# A minibinder against a putative zinc-binding protein

The target, a putative zinc-binding protein from a Bryobacteraceae bacterium (possibly a single domain of it): MKITSKCSCSGSPDLLFCCSGAADTAEIGDRAVRLLHKAKDAKMFCLAGIAGGVELIMTNTQAAGRLIVVDGCDSDCAKLTMEKSGFTGFSHFRVTDLGWEKGKTPVTEERITEAAERLRQILAAAPVSAEA

The starting binder, 87 residues long: GPRLEDLAPGQWLNLTLTIEKDGRTYELVLRVPKDPALAPGPGLEDYHMQLYRDDGLIMADPREALAAMDLTPAERARIEATVRANQ

Co-folded model of the target and the binder:
Amino acid sequence: MKITSKCSCSGSPDLLFCCSGAADTAEIGDRAVRLLHKAKDAKMFCLAGIAGGVELIMTNTQAAGRLIVVDGCDSDCAKLTMEKSGFTGFSHFRVTDLGWEKGKTPVTEERITEAAERLRQILAAAPVSAEA
Amino acid sequence: GPRLEDLAPGQWLNLTLTIEKDGRTYELVLRVPKDPALAPGPGLEDYHMQLYRDDGLIMADPREALAAMDLTPAERARIEATVRANQ
Repeated sequence: MKITSKCSCSGSPDLLFCCSGAADTAEIGDRAVRLLHKAKDAKMFCLAGIAGGVELIMTNTQAAGRLIVVDGCDSDCAKLTMEKSGFTGFSHFRVTDLGWEKGKTPVTEERITEAAERLRQILAAAPVSAEA
Repeated sequence: GPRLEDLAPGQWLNLTLTIEKDGRTYELVLRVPKDPALAPGPGLEDYHMQLYRDDGLIMADPREALAAMDLTPAERARIEATVRANQ
């Protein structure tokens, strides 16, 4: 086993949550969040861990810099889950706000990329918040 | 690179370990807060962690990430020592 290391510093890590919906627009949102995660633009975190009160997930979310919450449709499952668990200072992205309709939006790489670009814009505009 | 002692309150140390093991390459990203009140606990599993494997596997749960590397006790100890040495 060979190990090499590098260090940097930053403010608090940014976190992404997305709904677990099976619909096309939810899949687009999920895949877009995963693109940002793979690019290390932010960390995708477990929404079910928020709902379940999982200590590590709750602690890290309380310490987060920017929080972005993504929903596939106007049911707002991810948003409501975060709010019921006491988080209110997050940015919310509903994939259907791009003009796409649930059930009529085939999942394509072009749409995933477009949603990811909108997420990057939302992330860049989000306040680094309460850490004044 | 930066050390934890050099950070201002509110800053985080980002430690990236590139690990080559059994023909695979992993990138293990750990984030350590300067503020000890934000530290989640003393164990490696308590870190803010992400694992990236060269075939596209990504894991954010520390227990699953560490398990995915199939570490021997000696290999785990080397990772722990590297993490301490870079803080």

The binder's first strand pairs with the target's N-terminal strand through backbone hydrogen bonds, and its second helix covers target Met1. Other binder strands face a basic patch formed by target His37, Lys38, Lys40 and Lys43, while a loop approaches the target helix bearing Leu56 and Asn60.

All structures here are computed, and every statement about binding is a prediction from a modelled interface, not a measurement. Each mutant is made from the best design so far, the current lead, and compared with it. Replacements are always in the binder.

## The paired strand and its flanks

Pro2→Phe alters a loop residue that rests against target Cys7 and Ser8. Predicted affinity is lower. The model cannot place this mutant with confidence, so contacts offer no explanation.

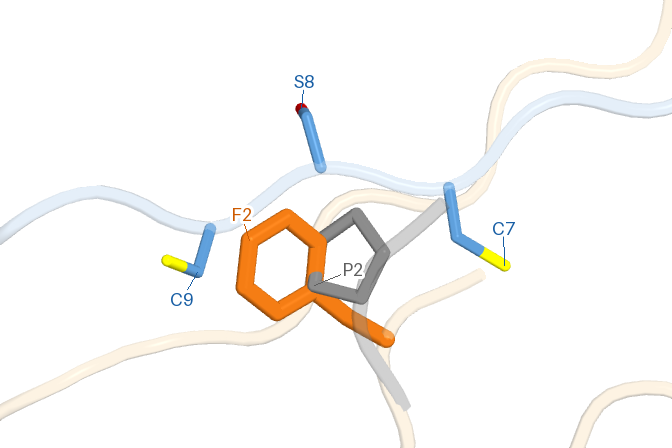
Pro2→Phe beside target Cys7, Ser8 and Cys9, with the old side chain gray, the new one orange and target residues blue. Throughout, dashed lines are the polar contacts of just the one model drawn; the text follows the consensus of the predictions, so the two can differ.

Asp46→Trp/Ile58→Trp changes a loop aspartate that grazes target Leu56 and a fourth-strand isoleucine lying against target His37 and Lys38. The pair is predicted to strengthen binding greatly, and this mutant becomes the current lead. Trp46 settles against Leu56, Trp58 keeps the isoleucine's partners, and binder Leu38 gains contact with target Thr59 and a backbone hydrogen bond to target Asn60, although some contacts elsewhere lapse. The large rings probably bury more nonpolar surface, but neither can be credited alone.

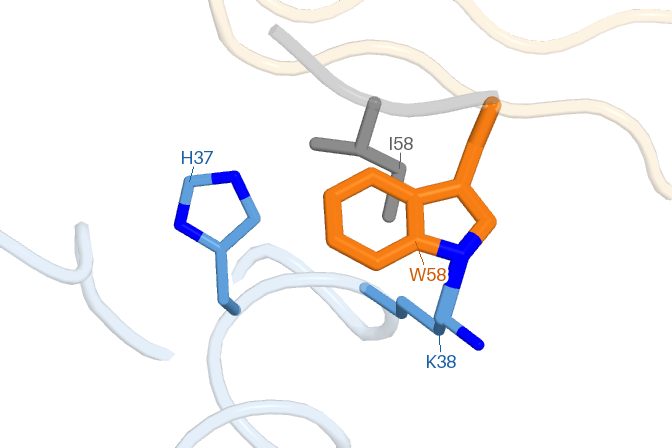
Ile58→Trp with target His37 and Lys38.

Leu13→Thr affects a first-strand residue in only marginal contact with target Cys7 and Ser8. By the model, the mutant is far less likely to bind, and no reliable pose emerges. Leucine may support the binder's own fold, holding the pairing strand in a way that the smaller, polar threonine cannot.

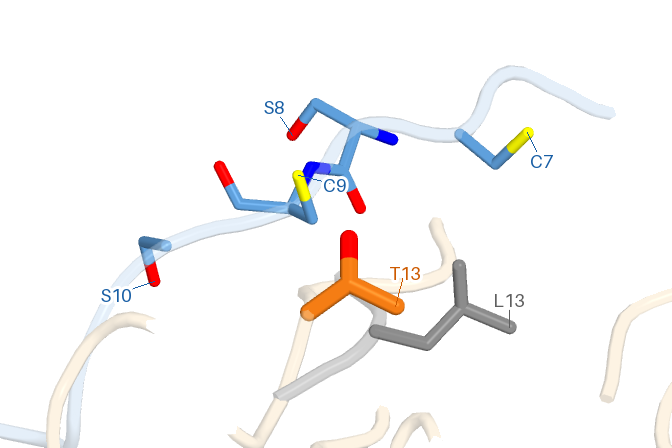
Leu13→Thr laid onto the earlier design's pose, with target Cys7 through Ser10.

## Around the basic patch

Met49→Val, in the third strand, replaces a residue that just brushes target Lys43. The change is predicted to weaken binding. Valine makes no persistent contact with the target, but so little was there to lose that the cause is unclear.

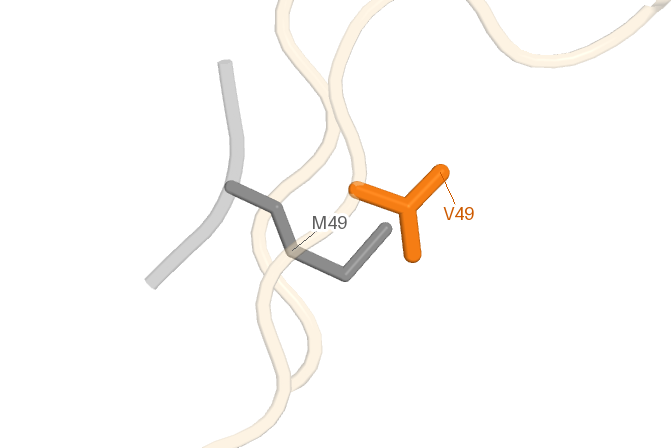
Met49→Val, with no target residue near enough to be drawn.

Glu27→Asp shortens a second-strand side chain that forms a salt bridge with target Lys40. Predicted affinity is much lower. The bridge disappears, as does the contact of binder Pro40 with target Leu56. Since the charge is preserved, the likely problem is reach: aspartate is one methylene shorter.

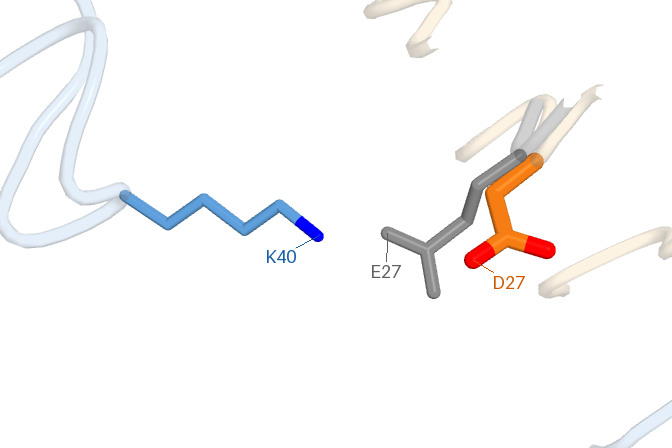
Glu27→Asp with target Lys40.

Gln50→Asp changes a third-strand residue that leans on target His37 and hydrogen-bonds to its backbone and side chain. The replacement is predicted to boost binding substantially and is carried forward. Of those contacts, Asp50 keeps only the side-chain hydrogen bond. The gain plausibly comes from placing negative charge beside a lysine-rich surface, where electrostatics can outweigh lost contact.

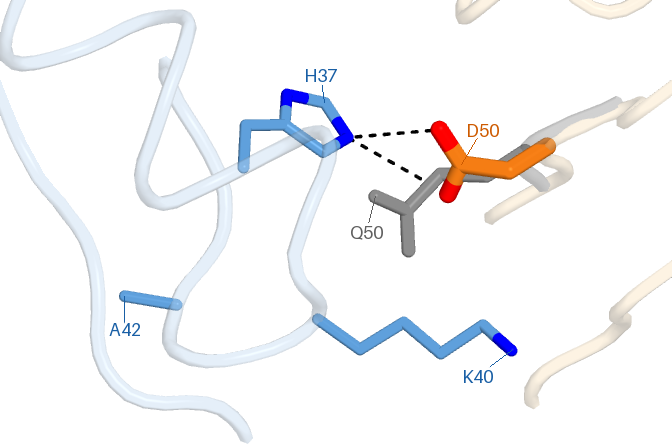
Gln50→Asp with target His37, Lys40 and Ala42.

## The edges of the site

Pro40→Arg replaces a loop residue that sits against target Leu56. Predicted affinity is essentially unchanged, and the current lead keeps proline. Arginine maintains that contact and adds a salt bridge to target Glu55. The cost of desolvating the charges or loosening the loop may cancel the benefit.

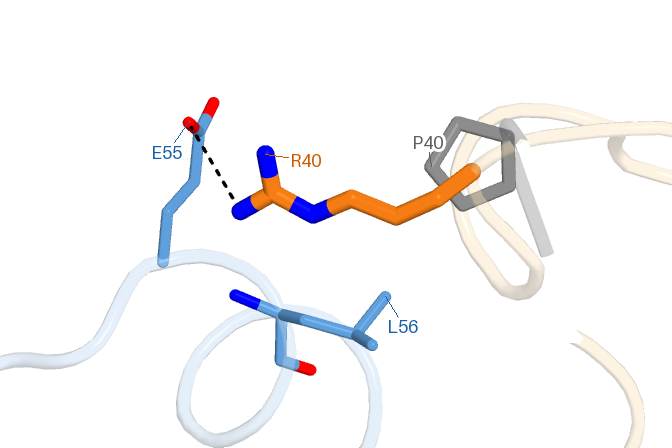
Pro40→Arg with target Glu55 and Leu56.

Glu75→Val alters the second helix where glutamate lies along target Met1. This is predicted to diminish binding sharply. Val75 only skims target Ile3, and Met1 trades binder Ile19 and Arg78 for Leu71 and Ala74, losing the hydrogen bond from Arg78 to its backbone. A short, β-branched residue, ill suited to helices, probably disturbs the cradle around the target's N-terminus.

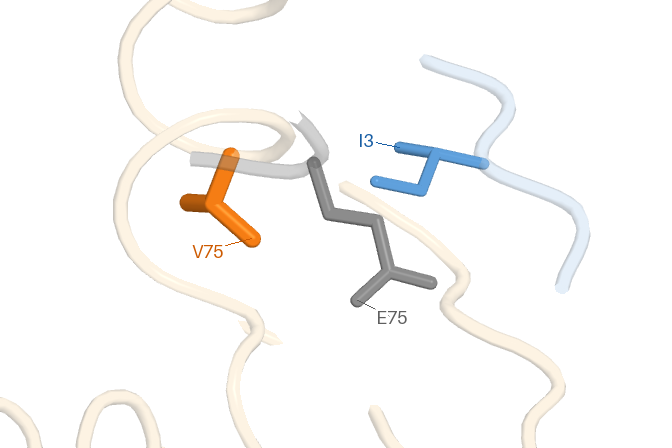
Glu75→Val near target Ile3, with the old binder laid onto the new pose.

## The third strand and nearby loops

Tyr52→Lys removes a ring that contacts target Lys38 and Lys40 and hydrogen-bonds through its hydroxyl to the Lys38 backbone. The mutant is much less likely to bind, by the model. Lys52 finds no lasting partner, binder Asp50 loses its hydrogen bond to target His37, and binder His48 parts from target Lys43. Charge repulsion likely compounds the loss of aromatic packing.

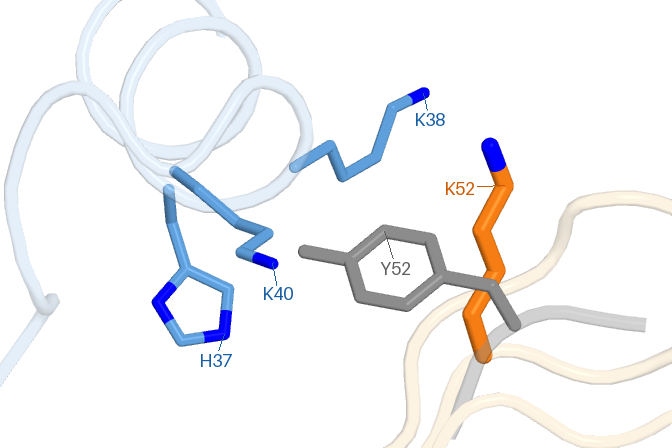
Tyr52→Lys with target His37, Lys38 and Lys40.

His48→Phe changes a residue nestled among target Pro13, Lys43 and Phe45 and hydrogen-bonded to target Asn60. Predicted affinity is far lower. Phenylalanine touches all of these and target Leu15 too, but cannot make the hydrogen bond, and binder Leu38 loses its own bond to Asn60. Wider nonpolar contact apparently does not repay the loss of these polar links.

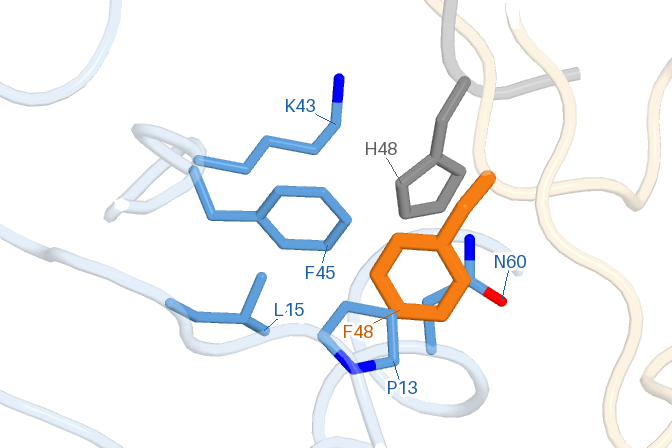
His48→Phe with target Pro13, Leu15, Lys43, Phe45 and Asn60.

Glu27→Lys/Pro40→Val replaces both the salt-bridge partner of target Lys40 and the proline on target Leu56. Together they are predicted to weaken binding greatly. Val40 still meets Leu56, whereas Lys27 holds on to nothing in the target. Charge reversal opposite a lysine is the natural suspect, though this mutant cannot separate the two effects.

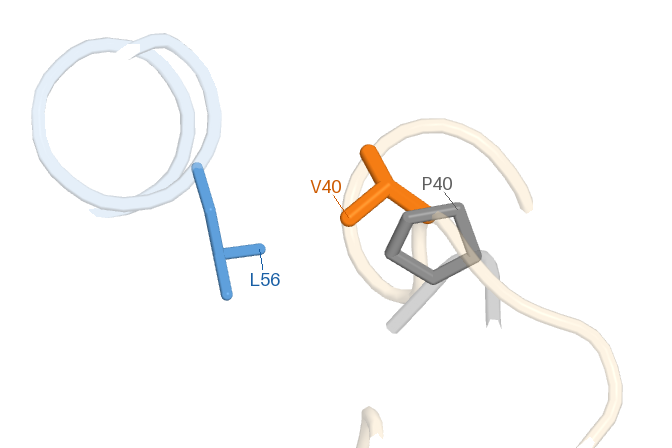
The Pro40→Val replacement of the double mutant, with target Leu56.

Pro40→Val alone changes the neighbour of target Leu56 while leaving binder Glu27 intact. Predicted affinity is lower, though less severely, which suggests that Lys27 added to the preceding loss. The Leu56 contact persists. Proline may help shape the loop, and valine, unlike arginine, offers no salt bridge in compensation.

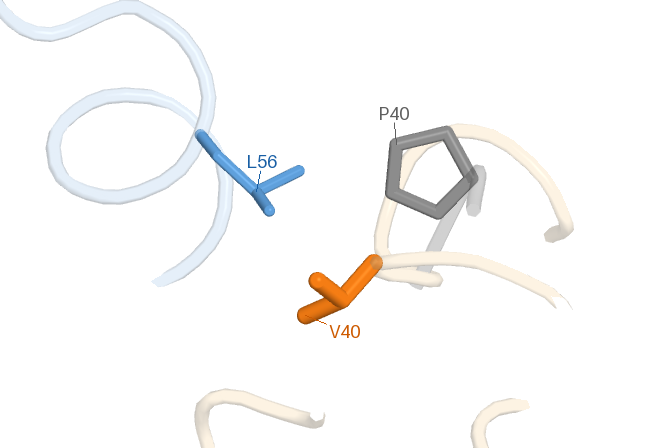
Pro40→Val alone, with target Leu56.

Trp12→Tyr/Leu38→Asp alters the first strand and a loop. The tryptophan pairs with the backbone of target Ser10, hydrogen-bonds to target Ser12 and covers target Pro13, while the leucine engages target Thr59, Asn60 and Ala63. The combination is predicted to diminish binding strongly. Tyr12 retains the pairing and packing but not the Ser12 hydrogen bond, and Asp38 disengages from the target helix. Either loss could be responsible.

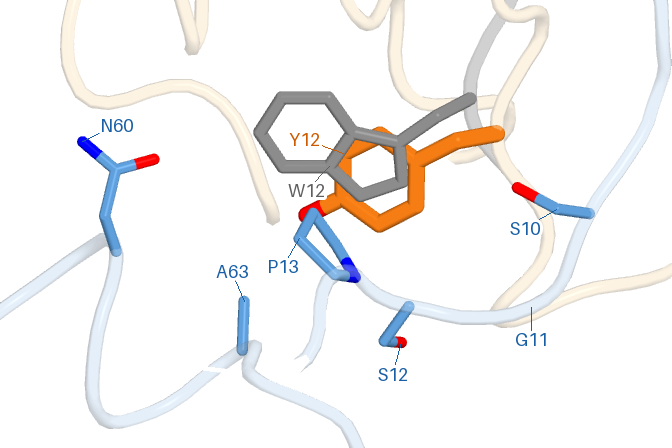
Trp12→Tyr with target Ser10 through Pro13, Asn60 and Ala63.

## The target's N-terminus

Glu75→Lys reverses the charge of the helical residue alongside target Met1. By the model, this mutant is less likely to bind, although the drop is smaller than with valine. Lysine preserves the Met1 contact, suggesting that a long side chain does part of the job and that charge also matters.

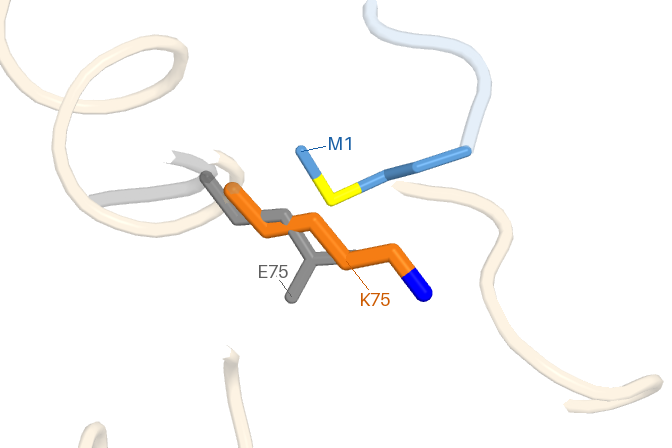
Glu75→Lys with target Met1.

Glu20→Asp shortens a first-strand residue that pairs with the backbone of target Lys2 and also lies against that residue. Predicted affinity is much lower. The backbone pairing survives but the packing does not, and farther away binder Leu38 releases target Thr59 and Asn60. Aspartate's shorter reach and poor fit to β-strands may shift how the binder sits.

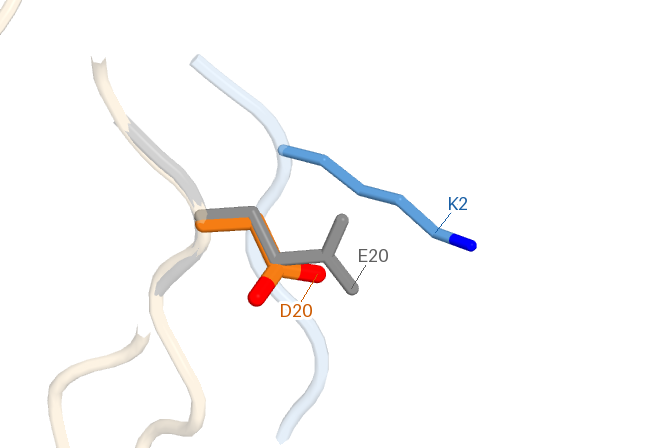
Glu20→Asp near target Lys2, with the old binder laid onto the new pose.

Glu20→Tyr/Glu27→Thr replaces the glutamates that meet target Lys2 and Lys40, respectively. The pair is predicted to weaken binding. Tyr20 keeps both pairing and packing with Lys2, while Thr27 gives up the salt bridge, a likely source of the loss. The penalty is milder than for Glu27→Asp, so tyrosine may compensate, or threonine may suit the strand better than aspartate.

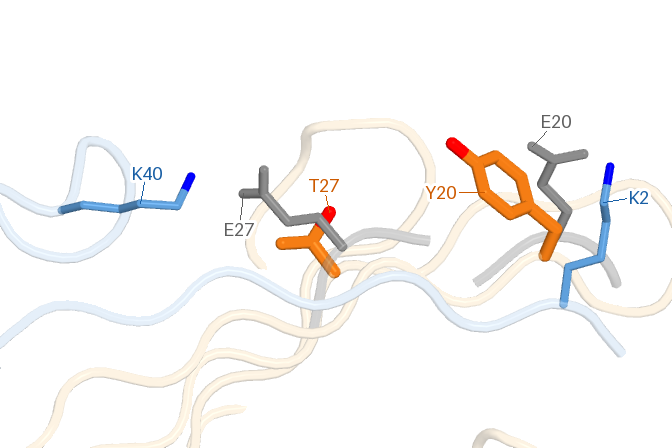
Glu20→Tyr/Glu27→Thr with target Lys2 and Lys40.

## The face of the binder's sheet

Val29→Asp changes a second-strand residue at the fringe of contact with target Lys40. Predicted affinity is higher, and the mutant becomes the current lead. Asp29 joins binder Glu27 in salt-bridging to Lys40, while binder His48 loses touch with target Phe45. From this position a short acid appears able to reach the lysine and complement the basic patch.

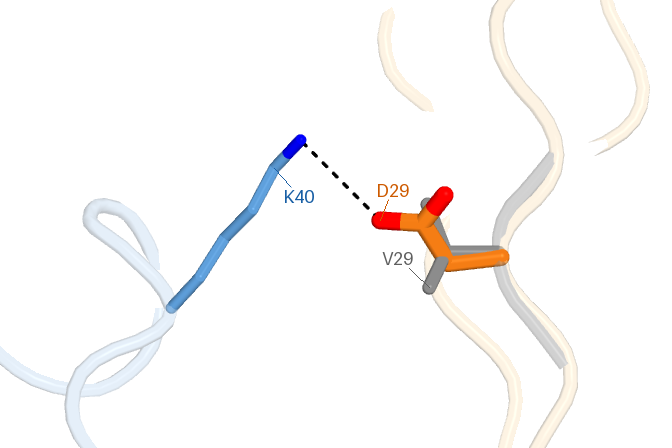
Val29→Asp with target Lys40.

His48→Leu replaces the ring that contacts target Pro13 and Lys43 and hydrogen-bonds to target Asn60. The model makes this mutant far less likely to bind. Leucine forms no stable contact with the target. As with phenylalanine, a nonpolar side chain seems unable to stand in for a ring that both packs and hydrogen-bonds.

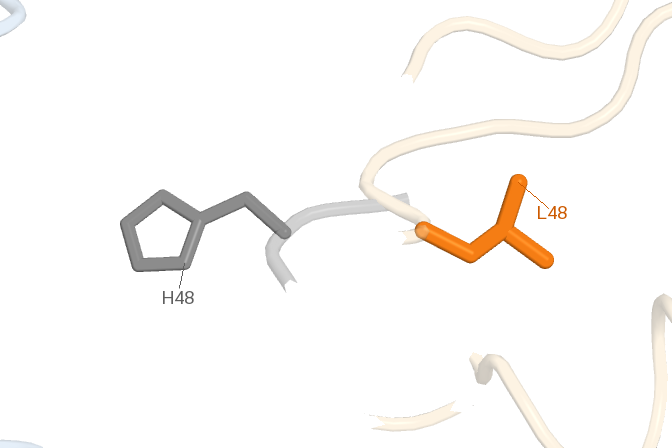
His48→Leu, with the old binder laid onto the new pose and no target residue near enough to be drawn.

## The interface as a whole

The best design carries Val29→Asp/Asp46→Trp/Gln50→Asp/Ile58→Trp. Its predicted affinity is much higher than that of the starting binder, and its interface is modelled with confidence.

Its sequence: GPRLEDLAPGQWLNLTLTIEKDGRTYELDLRVPKDPALAPGPGLEWYHMDLYRDDGLWMADPREALAAMDLTPAERARIEATVRANQ

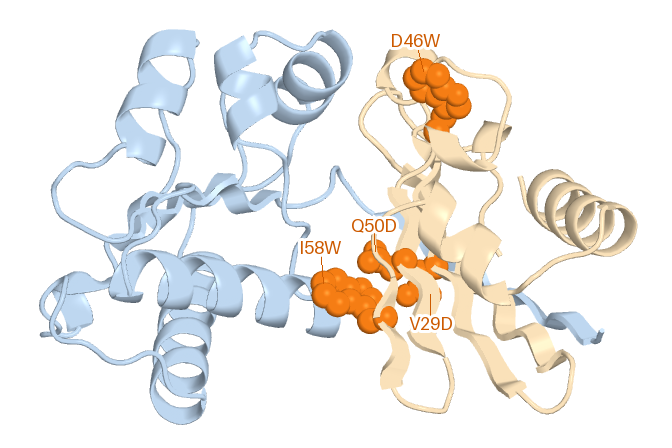
The final complex, with the target pale blue, the binder pale orange and the side chains that differ from the start as orange spheres.

The predictions favor a binder whose first strand pairs with the target's N-terminal strand, with Leu13 retained and a residue at 20 long enough to lie against target Lys2. Near the ends of that pairing, they prefer binder Pro2 to phenylalanine, and binder Glu75, beside target Met1, to lysine and especially valine.

Opposite the basic patch, they favor acids matched to their distances: binder Glu27 and Asp29 for target Lys40, and binder Asp50 for target His37. Rings that also hydrogen-bond are preferred at binder positions 48 (histidine) and 52 (tyrosine). The favored packing comes from binder Trp46 and Trp58, tested only together, from Trp12 and Leu38, likewise tested as a pair, and from Pro40, where arginine does about as well.

The predictions argue against placing lysine opposite the basic patch, shortening binder Glu20 or Glu27, making position 48 nonpolar, and putting valine at 40 or 49. Added contact alone does not ensure higher predicted affinity, which seems to depend on matching charge, reach and hydrogen bonding to each part of the target.